# Designing a minibinder against a DUF296 protein

The target is a DUF296 domain-containing protein from Oscillospiraceae.

Target sequence: MEYRRFDDKIYVRLDKDDEVIGALTEVCAKENLTIAQIQGIGGCESVTVGVFDGEKKVYNEKTVEGLLEMTSLDGNLTYYEGKPYLHLHAAFAYREDGEIKLLSGHLLKAVIGLTGEIVITPANGKIGRKFIEELGIRVWDFS

Starting binder: MSGLTEEEVIEAYREYFGKPPEEMLRRVRRAAREARGDVERAVELVREAFKDFYGYVSEELIERFKERLERRIRERLRQ

The two are predicted to dock like this:
Amino acid sequence: MEYRRFDDKIYVRLDKDDEVIGALTEVCAKENLTIAQIQGIGGCESVTVGVFDGEKKVYNEKTVEGLLEMTSLDGNLTYYEGKPYLHLHAAFAYREDGEIKLLSGHLLKAVIGLTGEIVITPANGKIGRKFIEELGIRVWDFS
Amino acid sequence: MSGLTEEEVIEAYREYFGKPPEEMLRRVRRAAREARGDVERAVELVREAFKDFYGYVSEELIERFKERLERRIRERLRQ
């Protein structure tokens, strides 16, 4: 992985075998970021996403391996229990049996197979997270 | 079951999760040492390290890591 700061933005190139969440966590820590917006695209070799089941309060997870186009990556850096917390959603396109298929959801893992091109837009301030038991999710906490 | 090596834990982690951040790699290495060759303990310690580092854990991700670790052990034993 390699990155550069240009003005108020950080441009990150992820390389083969870099994992998106881990690599971005490292950049955010090295740059001492508190809050940020994250956007990107890339080519992956292994991904796992989840879709929340509101009745069971668990993620229904799916893993796809092979060549995938990461057509979108969107999310943010905040804090949860005093630690940086990345909340990312992503969309992927891949070929299966000669057809183009789509996969999207809450990002749990994305391993780069070609390249990743990601922009981090930091801001000043701090946003935490709090768990809402009735919903089974963590929401932004402005306290 | 054959004694689990530190290198087997790290290689199974990298194979499934890709290149980890340096701090996460240190935690995986520590987990491997503390497991003292026990597969189930290594998996649980990696699960705890993952949750502590990333702030989440997926049972599917941990189970697939375990499967890759067990496969590497079986392949070593066949040679």
């Amino acid at each position: 992985m390699e990155y550069r700061r240009f003005d108020d933005k950080i441009y990150v190139r992820l390389d083969k075998d870099d994992e998106v969440i881990g690599a971005l966590t490292e950049v955010c820590a090295k740059e001492n970021l508190t809050i940020a917006q994250i956007q990107g695209i890339g080519g992956c070799e292994s991904v796992t996403v989840g879709v929340f089941d509101g009745e069971k309060k668990v993620y229904n997870e799916k893993t796809v391996e092979g060549l995938l186009e990461m057509t979108s990556l969107d999310g943010n850096l905040t804090y949860y229990e005093g630690k940086p917390y990345l909340h990312l959603h992503a969309a992927f396109a891949y070929r299966e049996d000669g057809e183009i298929k789509l996969l999207s959801g809450h990002l749990l893992k994305a391993v780069i197979g070609l390249t990743g091109e990601i922009v981090i837009t930091p801001a000043n301030g701090k946003i935490g997270r709090k768990f809402i038991e009735e919903l089974g999710i963590r929401v932004w906490d402005f306290s | 079951m054959s004694g689990l090596t530190e290198e087997e834990v790290i290689e199974a982690y990298r194979e499934y999760f890709g290149k980890p951040p340096e701090e996460m790699l240190r935690r995986v290495r520590r987990a491997a040492r503390e497991a003292r060759g026990d597969v189930e303990r290594a998996v649980e310690l990696v699960r705890e390290a993952f949750k502590d580092f990333y702030g989440y854990v997926s049972e599917e991700l941990i189970e697939r890591f375990k499967e890759r670790l067990e496969r590497r052990i079986r392949e070593r034993l066949r040679q």

Every structure and binding outcome here is a computer prediction, not a measurement.

## Around the binder's loops

Step 1. Binder Phe17 grazes target Glu19, Lys109 and Val111, while binder Lys19 shares a backbone hydrogen bond with target Asp17. Does Phe17Asn with Lys19Tyr make a poorer binder than the start?

Prediction: Yes, much poorer. No reliable bound structure emerges, and neither substitution can be blamed alone.

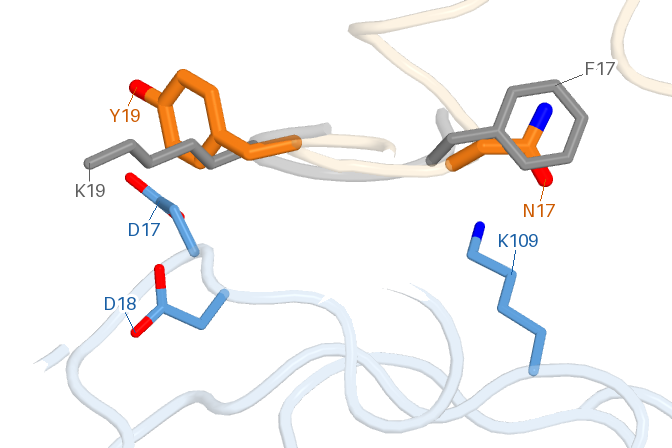
Phe17Asn and Lys19Tyr, with old side chains gray, new ones orange, and target Asp17, Asp18 and Lys109 blue. These views use one predicted model apiece and draw its polar contacts as dashes; the description keeps to bonds found in a majority of the models.

Step 2. Binder Asp52, in helix 3, forms a salt bridge and a backbone hydrogen bond with target Lys83. Is Asp52Leu, together with Phe17Asp in helix 1, good or bad for binding?

Prediction: Very bad. The binder's placement becomes uncertain, so contacts cannot separate the two effects.

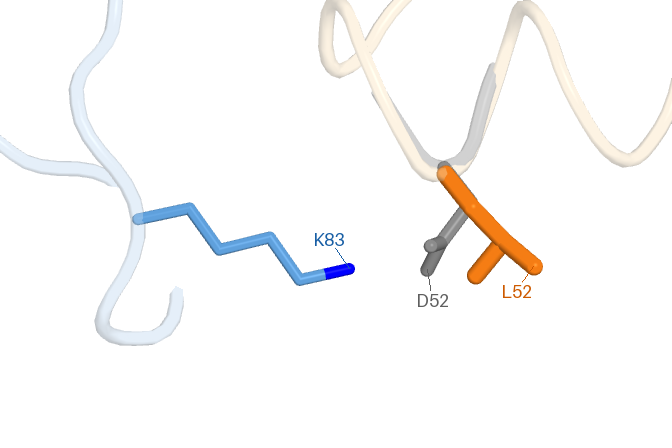
Asp52Leu beside target Lys83, overlaid on the earlier design's pose.

Step 3. Binder loop residue Tyr56 rests against target Leu108 and hydrogen-bonds to its backbone. Is there any benefit from Tyr56Ser?

Prediction: None, it is a liability. No dependable pose results, but serine is probably too short to cover the leucine as an aromatic ring does.

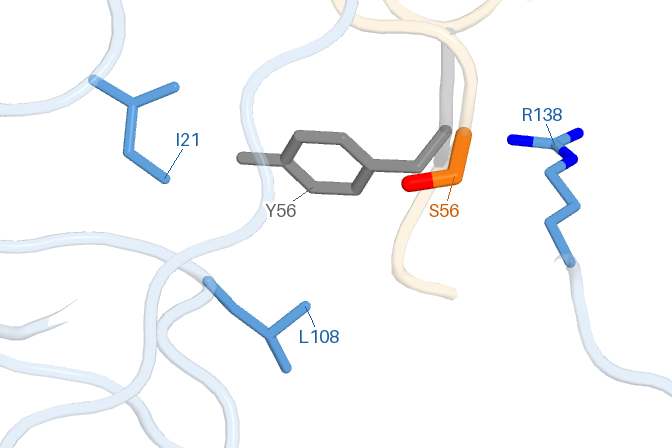
Tyr56Ser with target Ile21, Leu108 and Arg138.

## The helices and neighbouring loops

Step 4. Binder Glu60, in helix 4, hydrogen-bonds to target Thr63 and lies against the similarly charged target Glu61. Is the Glu60Lys variant a poorer binder?

Prediction: Yes, poorer. Charge reversal looks attractive here, and without a trustworthy pose the loss remains unexplained.

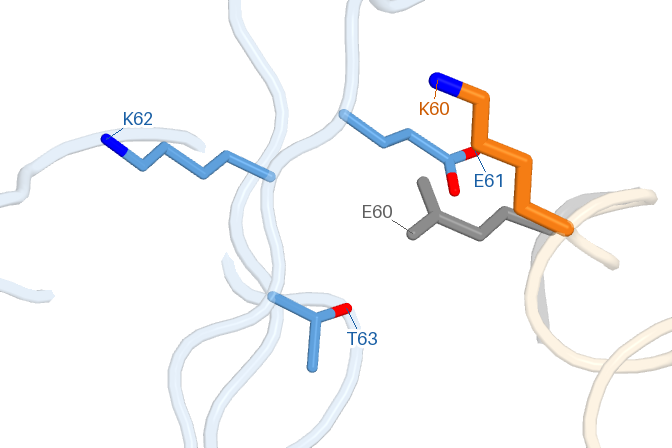
Glu60Lys with target Glu61, Lys62 and Thr63.

Step 5. Binder Glu22, in helix 2, brushes target Glu26, and binder Phe17 makes its light contacts around target Lys109. Is Phe17Lys with Glu22Arg good or bad for binding?

Prediction: Bad. The bound arrangement is unclear. Every variant lacking Phe17 fares worse, hinting that its ring matters, but each carries a second substitution.

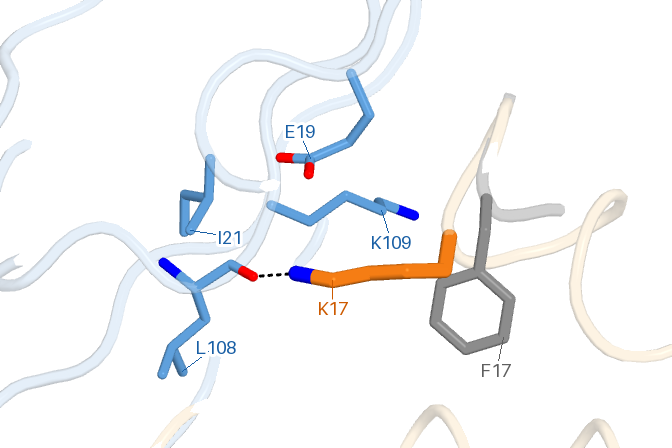
Phe17Lys with target Glu19, Ile21, Leu108 and Lys109.

Step 6. Binder Lys19 and Tyr56 bond to the backbones of target Asp17 and Leu108, respectively. Does binding gain from Lys19Glu with Tyr56Arg?

Prediction: No, it suffers greatly. The variant cannot be placed reliably. An acid near target aspartates and a charge beside a leucine could both contribute.

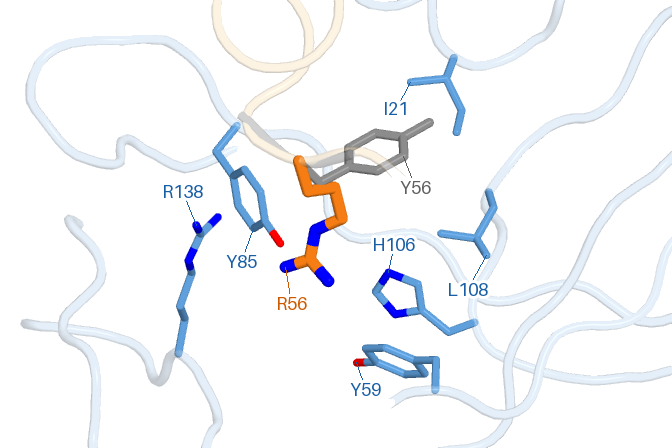
Tyr56Arg overlaid on the earlier design's pose, near target Ile21, Tyr85, Leu108 and Arg138.

Step 7. Binder Glu60 meets target Glu61 and Thr63, while binder Arg64, a helical turn away, only skims that threonine. Does Glu60Gln with Arg64Asn bind more poorly than the start, which is still the current lead?

Prediction: No, it binds better and becomes the current lead. Gln60 stays against target Glu61 without the hydrogen bond to Thr63, and Asn64 makes little contact. Relief of charge repulsion is plausible, though Glu60Lys shows that removing the acid is not always enough, and neither substitution is isolated here.

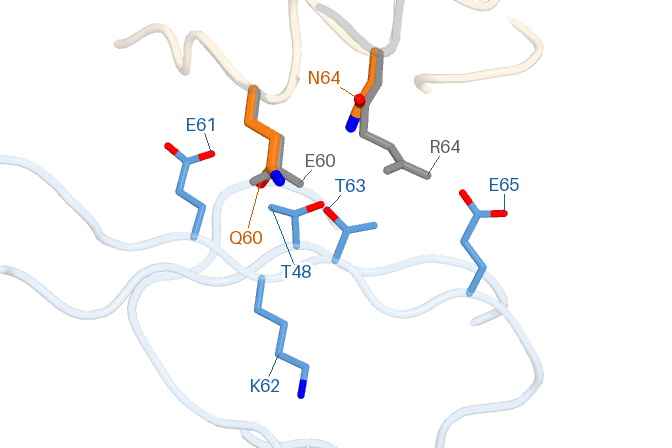
Glu60Gln and Arg64Asn with target Glu61, Thr63 and Glu65.

Step 8. In the current lead, loop residue Pro21 sits against Gly22 of a target helix. Is Pro21Ser good or bad for binding?

Prediction: Very bad. No convincing complex forms. Proline probably both stiffens the loop and fits the shallow surface over the glycine, which flexible, polar serine would do poorly.

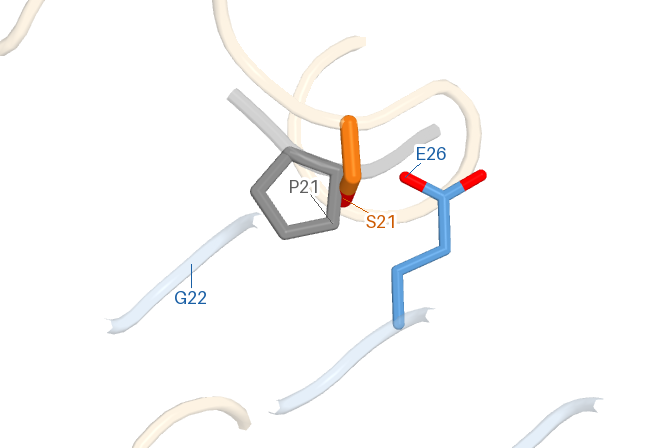
Pro21Ser with target Gly22 and Glu26.

## Charged patches on the target

Step 9. Binder Tyr16, in helix 1, leans on target Lys109 and makes a backbone hydrogen bond with it. Is there any benefit from Tyr16Glu?

Prediction: Yes, a large one, and this variant becomes the current lead. Glu16 keeps the hydrogen bond and adds a salt bridge to the lysine, the likely source of the gain. Elsewhere, binder Glu22 gains a backbone hydrogen bond to target Glu26, while binder Gln60 and Leu61 lose their packing against target Glu61 and Leu108, respectively.

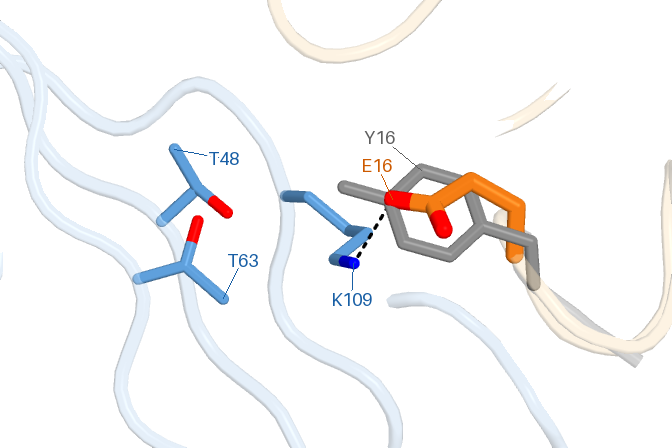
Tyr16Glu with target Thr48, Thr63 and Lys109.

Step 10. Binder Lys19 holds target Asp17 backbone to backbone. Is the Lys19Asp variant a poorer binder than the current lead?

Prediction: Yes, far poorer. The backbone bond survives, but Asp19 now presses against target Asp17 and brings its negative charge close to both Asp17 and Asp18. Repulsion is the likely cost: a side chain can matter even when the hydrogen bond comes from the backbone.

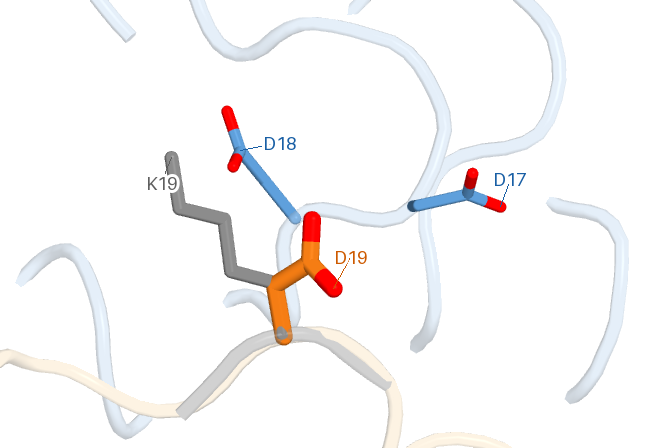
Lys19Asp with target Asp17 and Asp18.

Step 11. Binder Lys19 pairs with target Asp17, and binder loop residue Ser58 hydrogen-bonds to target Glu61. Is Lys19Arg with Ser58Asn good or bad for binding?

Prediction: Very bad. Both bonds persist, and Arg19 adds packing against target Asp17, a salt bridge to Asp18 and a hydrogen bond to the Lys16 backbone. However, binder Glu22, Gly55 and Leu61 lose contacts with target Glu26, Arg138 and Thr48, respectively. These scattered losses may outweigh the local gains.

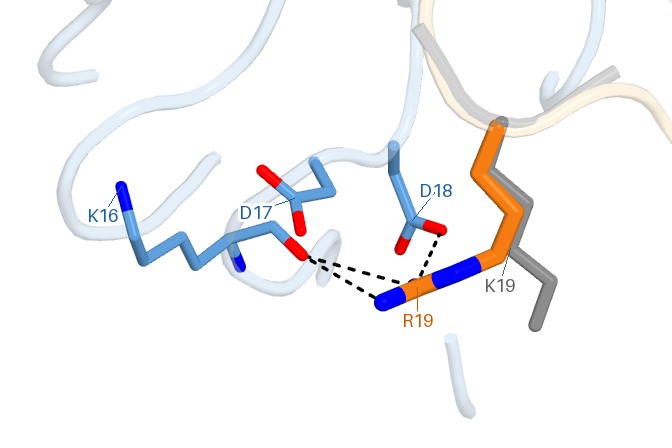
Lys19Arg with target Lys16, Asp17 and Asp18.

Step 12. Binder Asn64, in helix 4, has no lasting contact with the target. Is there any benefit from Asn64Arg, which restores the starting residue?

Prediction: Yes, binding improves, and this becomes the current lead. Arg64 lies along target Thr63 and forms a salt bridge with Glu65, apparently outweighing its closeness to positive Lys109. Binder Gln60 now touches target Glu61 and hydrogen-bonds to Thr63, though binder Glu16 nears the negative target Glu65. This suggests that Gln60 drove the gain in step 7, although position 16 has since changed.

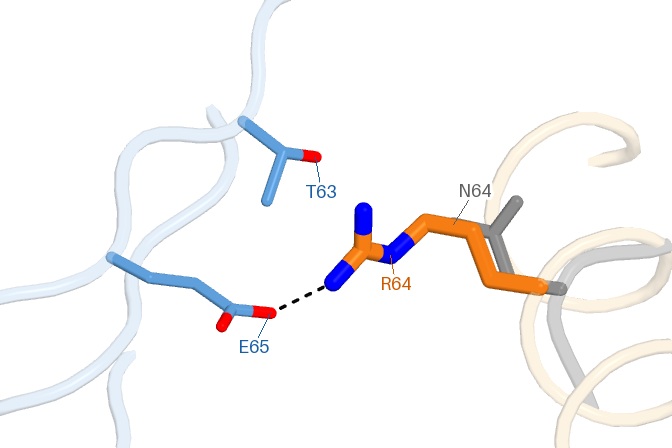
Asn64Arg with target Thr63 and Glu65.

Step 13. Binder Lys19 touches and bonds to target Asp17, while binder Asp52 forms its salt bridge with target Lys83. Does Lys19Arg with Asp52Ala make a poorer binder?

Prediction: No, a roughly equivalent one, so the current lead stays. Both positions keep their backbone hydrogen bonds. Arg19 gains a salt bridge to target Asp18, and Ala52 gives up the one to target Lys83. The substitutions may each be harmless, or they may cancel.

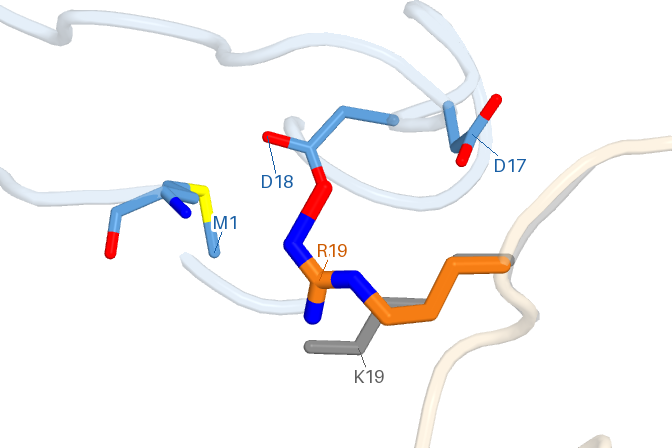
Lys19Arg with target Met1, Asp17 and Asp18.

## The hydrophobic patch and acidic rim

Step 14. Binder Leu61, in helix 4, nestles against Thr48 and Lys109 on the target's strands. Is Leu61Tyr good or bad for binding?

Prediction: Very bad. Tyr61 contacts target Leu108 instead, and binder Tyr56 loses touch with target Ile21. The larger ring probably fits poorly and disturbs neighbouring packing.

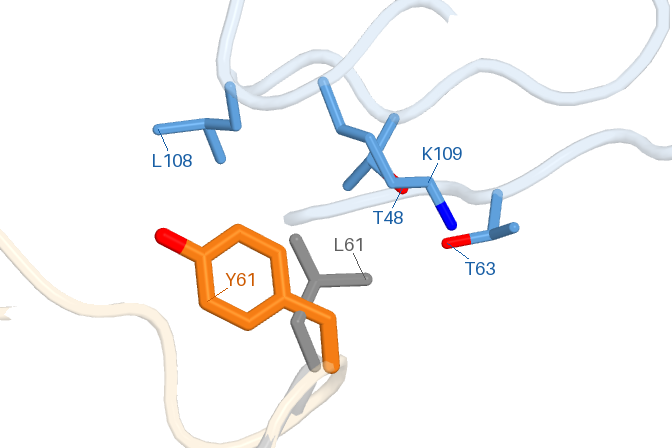
Leu61Tyr with target Thr48, Thr63, Leu108 and Lys109.

Step 15. Binder Glu22 sits near another acid, target Glu26. Is there any benefit from Glu22Tyr?

Prediction: No real benefit or harm, and it is not carried forward. Tyr22 only brushes target Glu26, and binder Pro21 loses its contact there, perhaps offsetting any relief from repulsion.

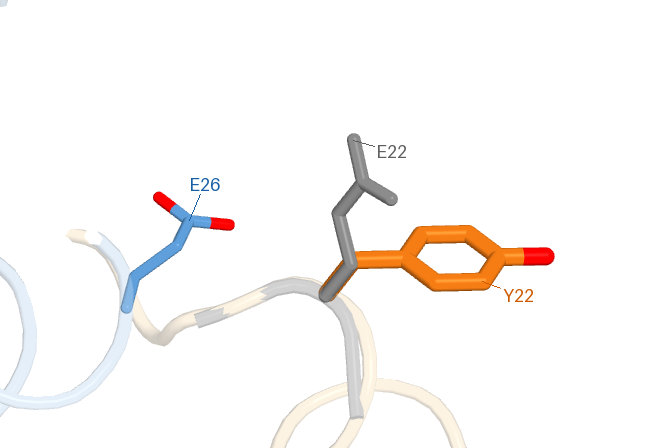
Glu22Tyr with target Glu26.

Step 16. Binder Tyr56 covers target Ile21 and Leu108 and hydrogen-bonds to the latter's backbone. Is the Tyr56Trp variant a poorer binder?

Prediction: No, about equal, and the current lead is retained. Trp56 covers both residues without that bond. Binder Arg14 loses a salt bridge to target Asp17, binder Lys19 its packing there, and binder Gln60 its bond to target Thr63. Alongside Tyr56Ser, this suggests that aromatic bulk matters more than the hydroxyl.

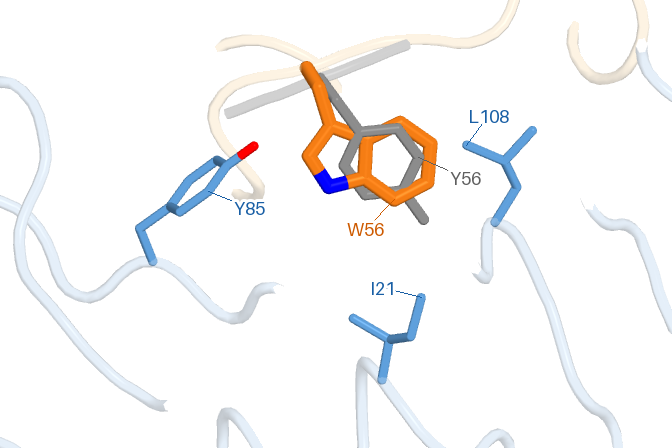
Tyr56Trp with target Ile21, Tyr85 and Leu108.

Step 17. Binder Lys19 rests on target Asp17 and bonds to its backbone. Is Lys19Glu alone good or bad for binding?

Prediction: Very bad. Glu19 keeps only the backbone bond. Binder Arg14 loses its salt bridge to target Asp17, and binder Arg64 its packing against target Thr63. As with Lys19Asp, a negative charge seems ill suited to this acidic target loop.

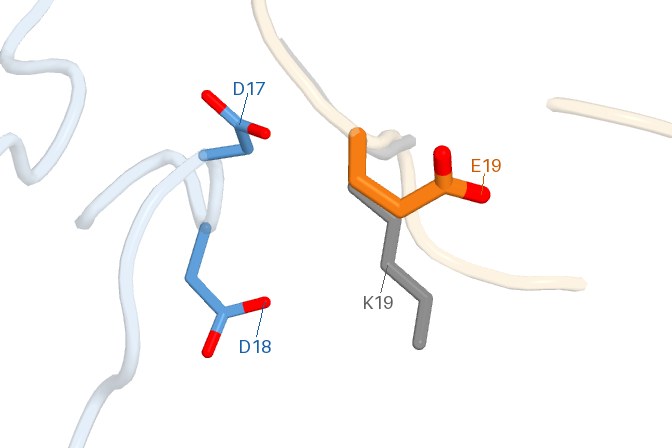
Lys19Glu with target Asp17 and Asp18.

## The whole interface

The best design of the series comes from step 12. It differs from the start by Tyr16Glu and Glu60Gln and is predicted to bind far better, with a confidently modelled interface.

Final binder: MSGLTEEEVIEAYREEFGKPPEEMLRRVRRAAREARGDVERAVELVREAFKDFYGYVSEQLIERFKERLERRIRERLRQ

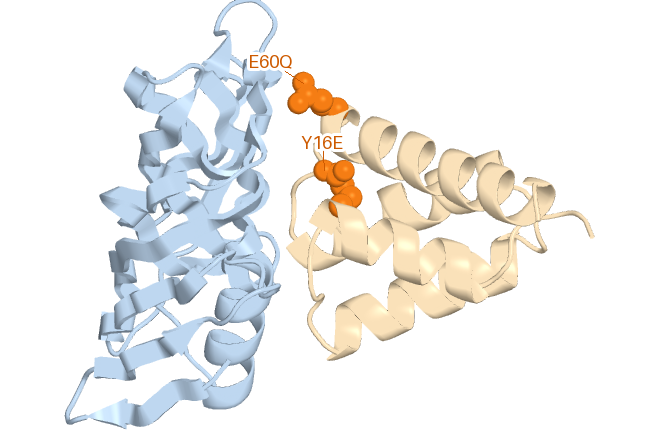
The final complex, with the target pale blue, the binder pale orange and side chains that differ from the start as orange spheres.

The predictions favor matching the target's local charges. Binder position 16 suits a glutamate facing target Lys109, and position 64 an arginine reaching target Glu65. Neutral glutamine appears preferable at 60. Position 19 suits lysine, or possibly arginine, beside target Asp17 and Asp18.

For packing, they favor proline at binder position 21 against the target helix, tyrosine or tryptophan at 56 over target Ile21 and Leu108, and leucine at 61. Keeping binder Phe17 and Ser58 is prudent, though neither is tested alone. Binder Phe53, Tyr54, Gly55 and Arg68 also make contacts but are never varied.

On these predictions, the binder should avoid acids at 19, serine at 21 or 56, lysine at 60 and tyrosine at 61.